Scientist: The target is endoribonuclease L-PSP from Pseudomonadota.

Target sequence: MRGQVGTDFEGNLVGLGDPQAQTEQAMKNVKQLLEEAGSDLSHIVKTTTYIIDPRYREPVYQEVGKWLKGVFPISTGLVISGLAQPQWLMEIDVIAVIPDGYVK

Starting minibinder: SIILIAAGGDNEALINAFYQLAGGEEELGELARLAILGMVNRLSPESRERIVSSGEFDRLMEEARSIRTEEEFRRVMQEIMELIERVQ

In silico complex, binder last:
Amino acid sequence: MRGQVGTDFEGNLVGLGDPQAQTEQAMKNVKQLLEEAGSDLSHIVKTTTYIIDPRYREPVYQEVGKWLKGVFPISTGLVISGLAQPQWLMEIDVIAVIPDGYVK
Amino acid sequence: SIILIAAGGDNEALINAFYQLAGGEEELGELARLAILGMVNRLSPESRERIVSSGEFDRLMEEARSIRTEEEFRRVMQEIMELIERVQ
């Protein structure tokens, strides 16, 4: 569950009302969790991005794109009516490969 | 959520890991495409460029869309493994 929304690892929301800032924090979380597992962003094969308002599509997708430059995942985006907390504006799910062995 | 696929560096293990995610045969096309991406993304930049620029990556991704059975899945996986051997 950690690293999928714009909360830091203490659970504090980063970027209240700011879909770009929440996405930046979510991507930091994804990067860190992948690296802790022996992977990295270049090994993401699928992303699913959820936003709660179509107006957030551009800032969210632009931010994800900055982090995934040169990575070619299958990408799906959905507009949904809400997430588990009302202040969460986006969520990202990923499938990634661990290139050199089992998770420690 | 984050789903992590451990492959042990072996493409056959990667393929089997993705296959085991299938809840039914209708998912095999997507899983094949994810496996192809996983194998290609582990290649050197030079080998990856050869597969992508040749059009073979796009062809195999499109062929994977037609997978409906385990036998078709295995055939496409064999094709990408053979292609990877040729470009390395």

All structures and binding effects here are computed, not measured.

What does Ala7→Thr do, in the loop after the binder's strand?

Colleague: Predicted affinity is lower. Ala7 only grazes target Ile98 and Gly101, and the threonine design has no reliable pose. A branched side chain may fit this loop poorly, but such faint contacts leave the cause open.

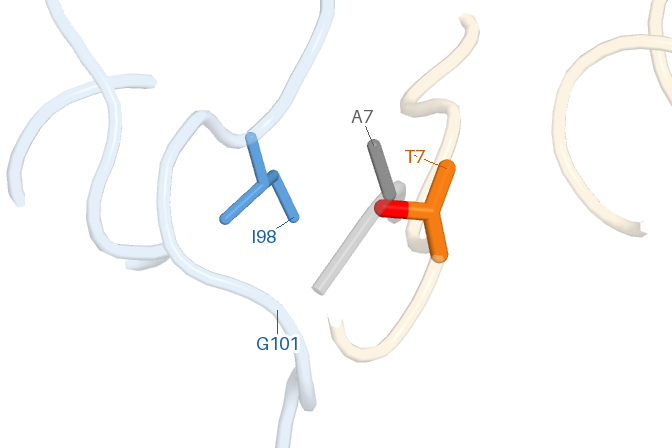
Ala7→Thr beside target Ile98 and Gly101, with the old side chain gray, the new one orange and target residues blue. The close-ups each come from a single predicted structure, whose polar contacts are dashed; the discussion ignores those that don't recur across predictions.

Scientist: What about Ala6→Pro in the strand, Gln20→Arg in helix 1 and Leu34→Met in helix 2?

Colleague: Predicted affinity is far lower, with no dependable pose. In the baseline, Ala6 brushes the target, Gln20 has no steady contact, and binder Leu34 rests against target Val45, Lys46 and Ile74. No single substitution can be blamed.

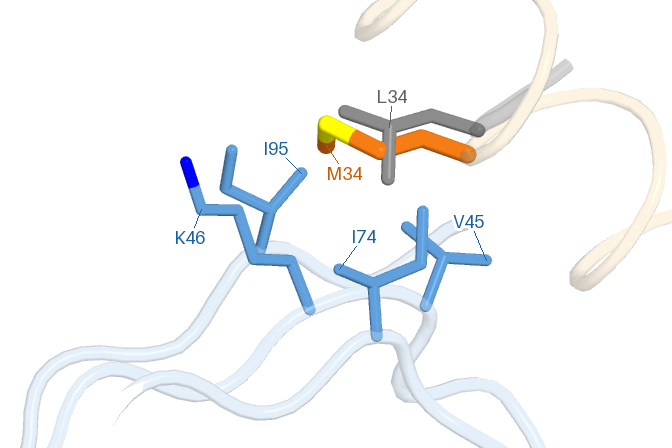
Leu34→Met, overlaid on the earlier pose, with target Val45, Lys46, Ile74 and Ile95.

Scientist: And Ile2→Ala with Leu34→Glu and Met61→Leu?

Colleague: This design also has far lower predicted affinity and cannot be placed confidently. Alanine shortens the strand side chain that meets target Leu33 and Val94, while glutamate brings charge toward target Val45 and Ile74. Either could spoil hydrophobic packing. Binder Met61 has no steady contact to lose.

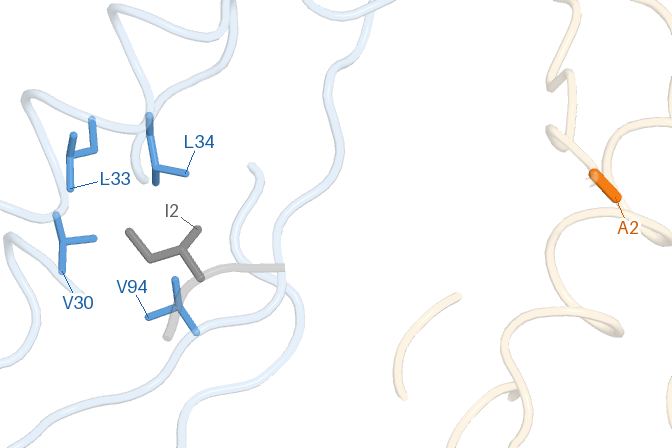
Ile2→Ala, overlaid on the earlier pose, with target Val30, Leu33, Leu34 and Val94.

Scientist: How does Ile2→Val fare alongside Asn41→Asp and Arg42→Gln in helix 2?

Colleague: Predicted affinity is much lower, and the pose is uncertain. Valine offers target Leu33 and Val94 one carbon less. Aspartate adds charge near target Ser42 through Val45, and glutamine replaces the arginine lying against target Pro99. Any of these might contribute.

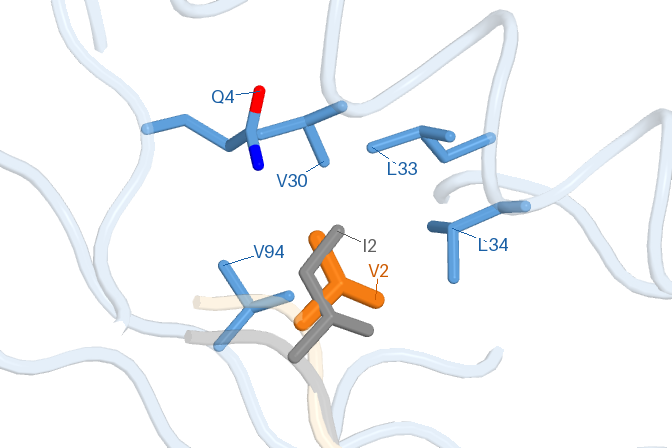
Ile2→Val among target Val30, Leu33, Leu34 and Val94.

Scientist: What happens with Ile3→Arg in the strand, Leu37→Ala in helix 2 and Pro45→Leu in helix 3?

Colleague: Predicted affinity is higher, and this becomes the baseline. Arg3 keeps the backbone hydrogen bonds to target Val94 and Ala96, Ala37 retains target Val45 but releases Ile74, and Leu45 reaches target Gly70. Binder Asn41 now hydrogen-bonds to the backbone of target Ile44 and Phe72, and binder Arg48 to that of Gly70, though some packing on target Val45 and Val97 disappears elsewhere. The smaller alanine may let the helices settle closer, but its effect is not isolated.

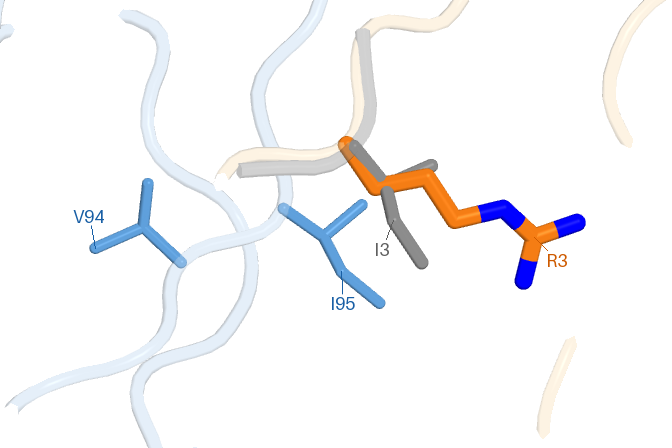
Ile3→Arg beside target Val94 and Ile95.

Scientist: What does Val52→Tyr do in helix 3?

Colleague: It makes predicted affinity far lower. Val52 sits against target Phe72, and tyrosine yields no trustworthy pose. Its large ring probably lacks room there.

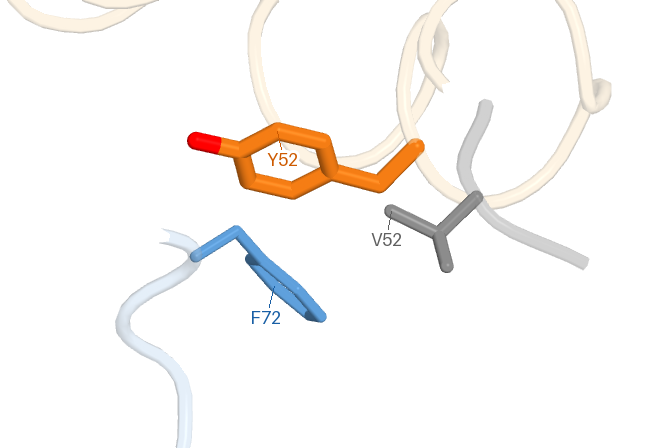
Val52→Tyr beside target Phe72.

Scientist: And Ile2→Leu, Arg33→Phe and Asn41→His?

Colleague: Far lower predicted affinity, with the binding mode unresolved. Leucine reshapes the contact with target Leu33 and Val94, phenylalanine replaces a flexible chain on target Ile74, and histidine may not reproduce asparagine's hydrogen bonds to the target backbone.

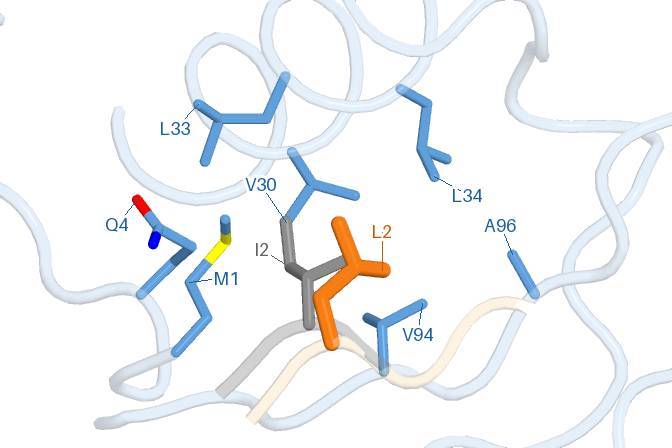
Ile2→Leu among target Gln4, Val30, Leu33 and Val94.

Scientist: What about Leu34→Met alone?

Colleague: Predicted affinity is higher, so it joins the baseline. Methionine keeps leucine's contacts with target Val45, Lys46 and Ile74 and adds Ile95, suggesting that a longer, flexible chain fills this patch better. Binder Phe18 also regains target Val45, and binder Asn41 adds a hydrogen bond to the backbone of target Ser42.

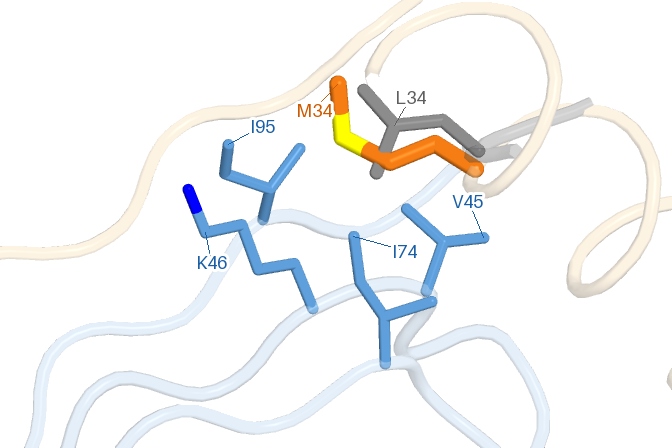
Leu34→Met with target Val45, Lys46, Ile74 and Ile95.

Scientist: How do Ala7→Asp, Arg33→Lys and Glu49→Asp compare?

Colleague: Together they give lower predicted affinity. Asp7 gains packing on target Val97 and Pro99 and hydrogen bonds with Ile98 and Asp100, while Lys33 still meets target Ile74. In helix 3, however, position 49 loses its faint contacts and Leu45 leaves target Gly70, which may outweigh the loop's gains.

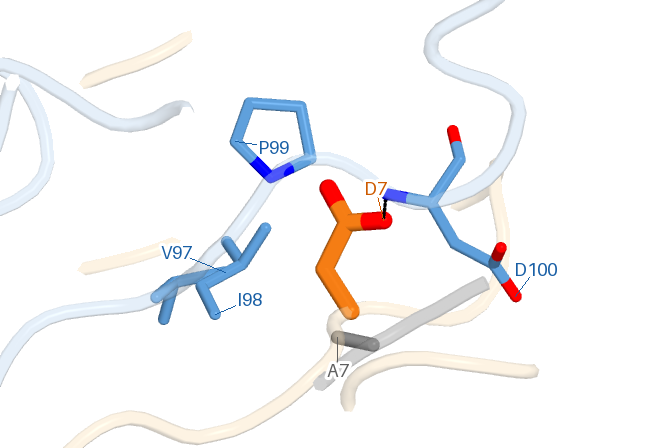
Ala7→Asp beside target Val97, Ile98, Pro99 and Asp100.

Scientist: And Gly8→Asp in the loop with Phe18→Tyr in helix 1?

Colleague: Predicted affinity is far lower, and no convincing pose emerges. Gly8 lies near target Asp100, which could repel another aspartate. Phe18 touches target Val45 and Val97, where burying a hydroxyl could be costly.

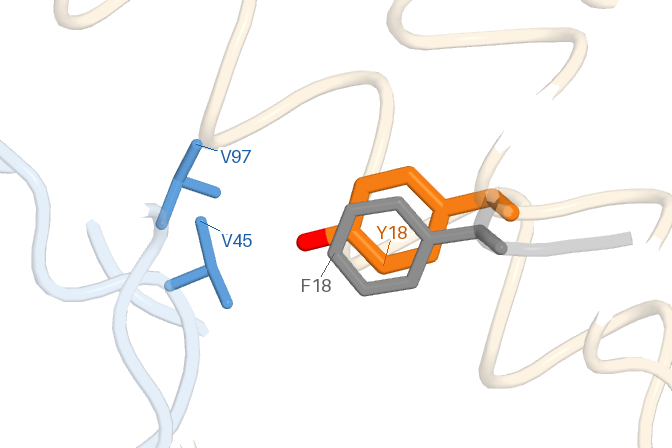
Phe18→Tyr beside target Val45 and Val97.

Scientist: What comes of Arg3→Trp, Ala7→Tyr and Ala37→Asn?

Colleague: Much lower predicted affinity, without a reliable pose. The baseline has Arg3 on target Ile95, Ala7 skimming target Val97 through Asp100, and Ala37 on target Val45. Two bulky rings could crowd the interface, or the polar amide could sit badly against valine.

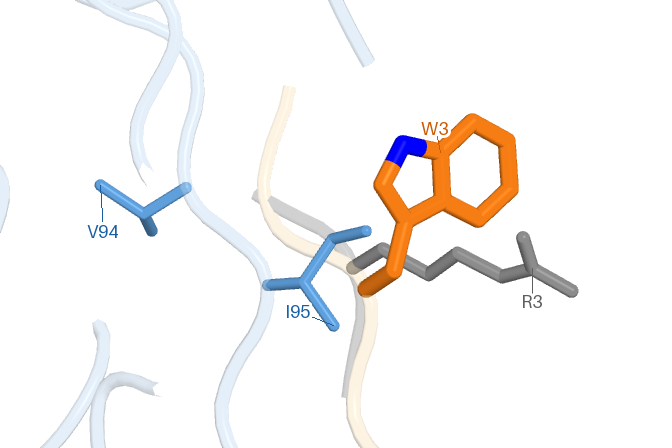
Arg3→Trp beside target Val94 and Ile95.

Scientist: And Ile2→Ala, Arg3→Met and Arg48→Glu?

Colleague: Predicted affinity is again far lower, and placement is uncertain. Alanine probably cannot fill Ile2's space among target Val30, Leu33 and Val94. Glutamate's side chain also cannot donate the hydrogen bond that Arg48 gives target Gly70. Methionine's share is unclear.

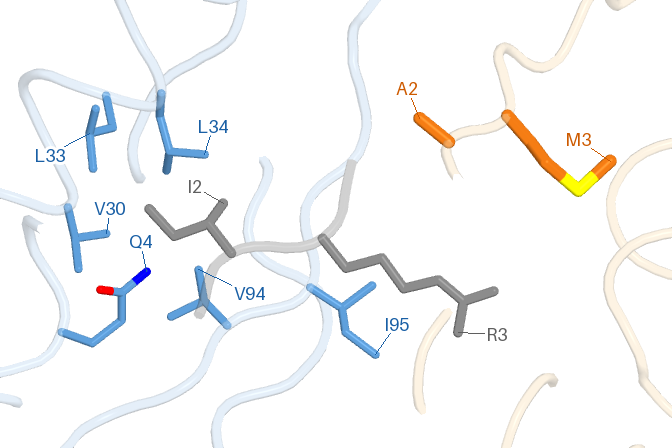
Ile2→Ala and Arg3→Met, overlaid on the earlier pose, with target Val30, Leu33, Val94 and Ile95.

Scientist: What do Glu30→Asp and Asn41→Leu do in helix 2?

Colleague: They leave predicted affinity far lower. The shorter Asp30 loses the salt bridge to target Lys46, although binder Glu26 picks one up. Leu41 touches target His43, Val71 and Phe72 but gives up hydrogen bonds to Ser42, Ile44 and Phe72. The new packing seems a poor exchange for those polar contacts.

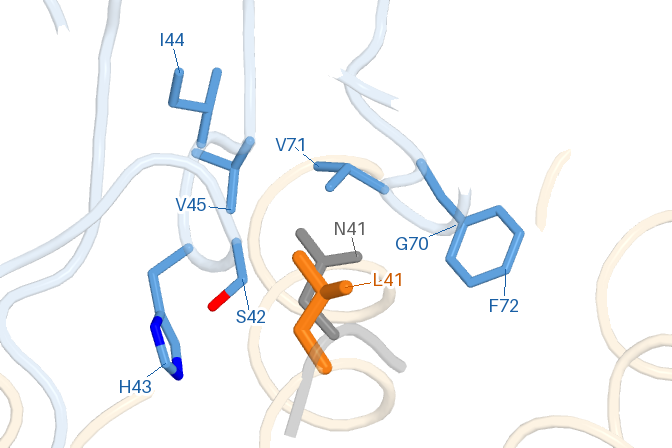
Asn41→Leu with target Ser42, His43, Ile44, Val71 and Phe72.

Scientist: How about Arg3→Glu with Arg33→Met?

Colleague: Predicted affinity is about unchanged, so the baseline stays. Glu3 preserves backbone pairing with target Val94 and Ala96 and packing on Ile95, and Met33 still meets target Ile74. Neither contact appears to need a positive charge.

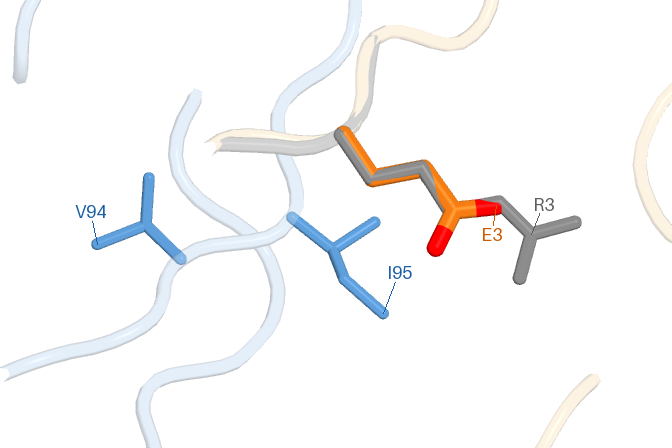
Arg3→Glu beside target Val94 and Ile95.

Scientist: And Ile5→Leu in the strand, Gly8→Ala, and Phe57→Tyr in helix 4?

Colleague: That design has lower predicted affinity. Leu5 keeps its backbone bonds but loses target Ile95, perhaps because leucine branches differently. Ala8 only brushes target Gly101. Tyr57 adds a hydrogen bond to the backbone of target Phe72, apparently without compensating.

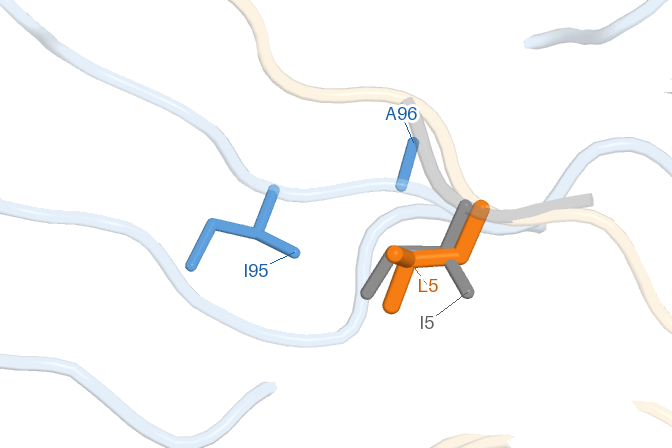
Ile5→Leu beside target Ile95 and Ala96.

Scientist: What if Ala7→Phe accompanies Asn41→Leu?

Colleague: Predicted affinity is far lower, with no settled pose. Phenylalanine adds bulk where alanine hardly meets the target, and leucine again removes the amide that bonds to the target backbone. Both Leu41 designs point to that amide's value, though neither isolates it.

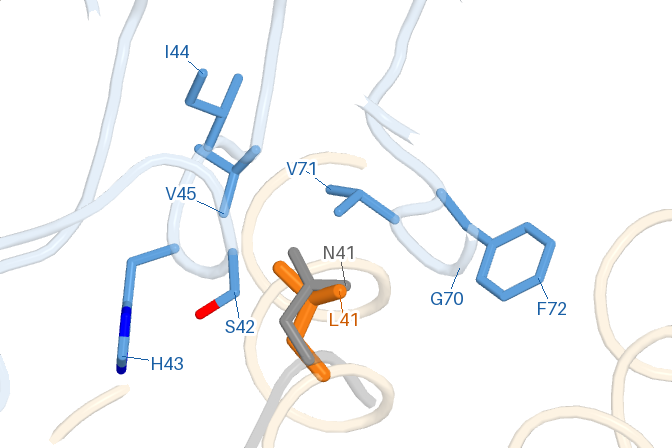
Asn41→Leu with target Ser42, Ile44 and Phe72.

Scientist: And Ala6→Pro with Leu83→His in helix 5?

Colleague: Predicted affinity is higher, and both enter the baseline. Where alanine only grazes the target, Pro6 lies against target Gly101 and Tyr102, although binder Leu4 loses target Ala96. Position 83 has no steady contact either way, so proline's packing and rigidity are the likelier cause. The earlier design containing Pro6 and Met34 may suffer from Gln20→Arg or from its different background.

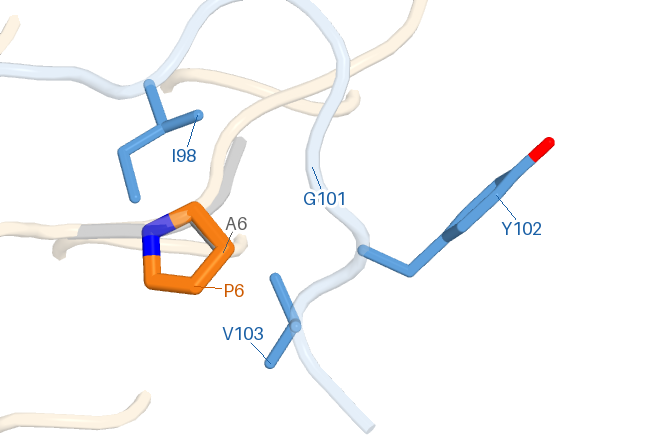
Ala6→Pro with target Ile98, Gly101, Tyr102 and Val103.

Scientist: What about Leu14→Met, Glu30→Gln and Ala37→Leu?

Colleague: These give far lower predicted affinity. Met14, in helix 1, still touches target Val97, but Gln30 trades the salt bridge with target Lys46 for a hydrogen bond. Leu37 adds target Pro73 and Ile74, while binder Asn41 loses target Ile44 and binder Leu45 loses Gly70. The larger side chain may prop the helices away.

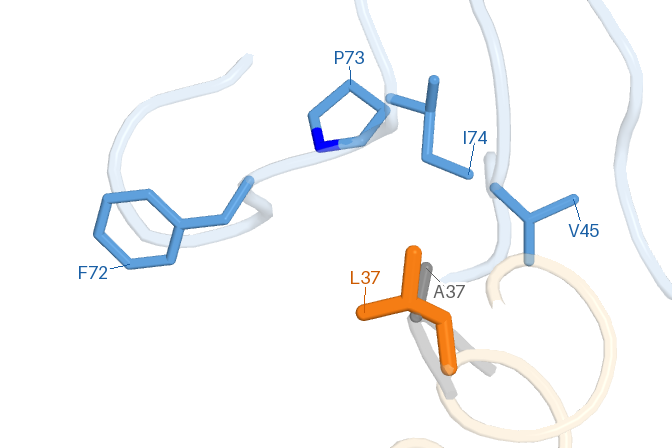
Ala37→Leu with target Val45, Phe72, Pro73 and Ile74.

Scientist: And Gln20→Leu, Ala37→Tyr and Arg48→Lys?

Colleague: Predicted affinity comes out far lower. Position 20 still lacks steady contact, and Lys48 keeps arginine's partners. Tyr37 swaps target Val45 for Phe72, Pro73 and Ile74, while binder Asn41, Leu45 and Phe57 lose contacts with target Ser42, Gly70 and Phe72, respectively. Bulk at position 37 is again a plausible cause.

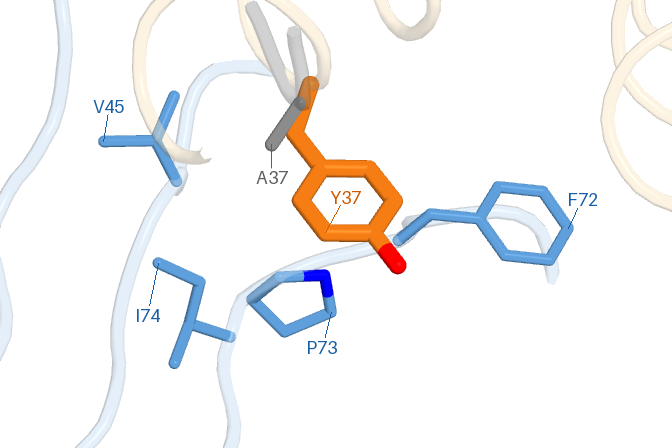
Ala37→Tyr with target Val45, Phe72, Pro73 and Ile74.

Scientist: Which design is best overall?

Colleague: The one carrying Ile3→Arg, Ala6→Pro, Leu34→Met, Leu37→Ala, Pro45→Leu and Leu83→His. Its predicted affinity is far higher than the starting design's, and its interface is modelled confidently.

Final sequence: SIRLIPAGGDNEALINAFYQLAGGEEELGELARMAIAGMVNRLSLESRERIVSSGEFDRLMEEARSIRTEEEFRRVMQEIMEHIERVQ

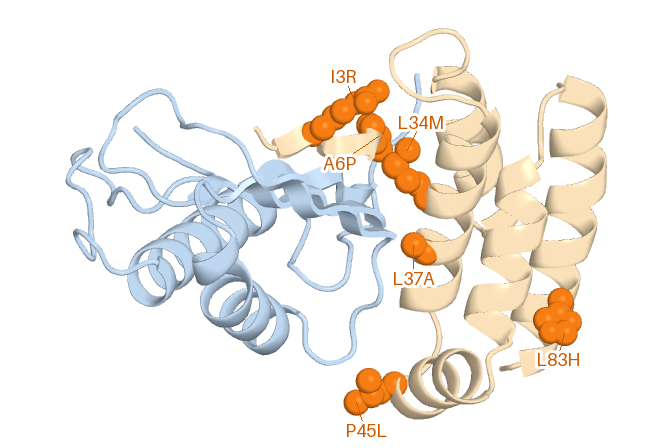
The final complex, with the target pale blue, the binder pale orange and side chains that differ from the start as orange spheres.

Scientist: What does this target want from a binder?

Colleague: The predictions favor a strand whose backbone pairs with target Val94, Ala96 and Ile98, with isoleucine at binder positions 2 and 5 and proline at 6. Position 3 accepts either charge. Around target Val45, they favor hydrophobic binder residues: aromatic Phe18, flexible Met34 and small Ala37. Binder Asn41 and Arg48 supply hydrogen bonds to the target backbone, Glu30 pairs with target Lys46, and Leu45, Val52 and Phe57 cover the target loop at Gly70 and Phe72.

They disfavor bulk at binder positions 7, 37 and 52, shrinking Ile2, and replacing Asn41 or Glu30. Most of these preferences are inferred from combined substitutions, so the firmest are for methionine at 34 and against threonine at 7 and tyrosine at 52.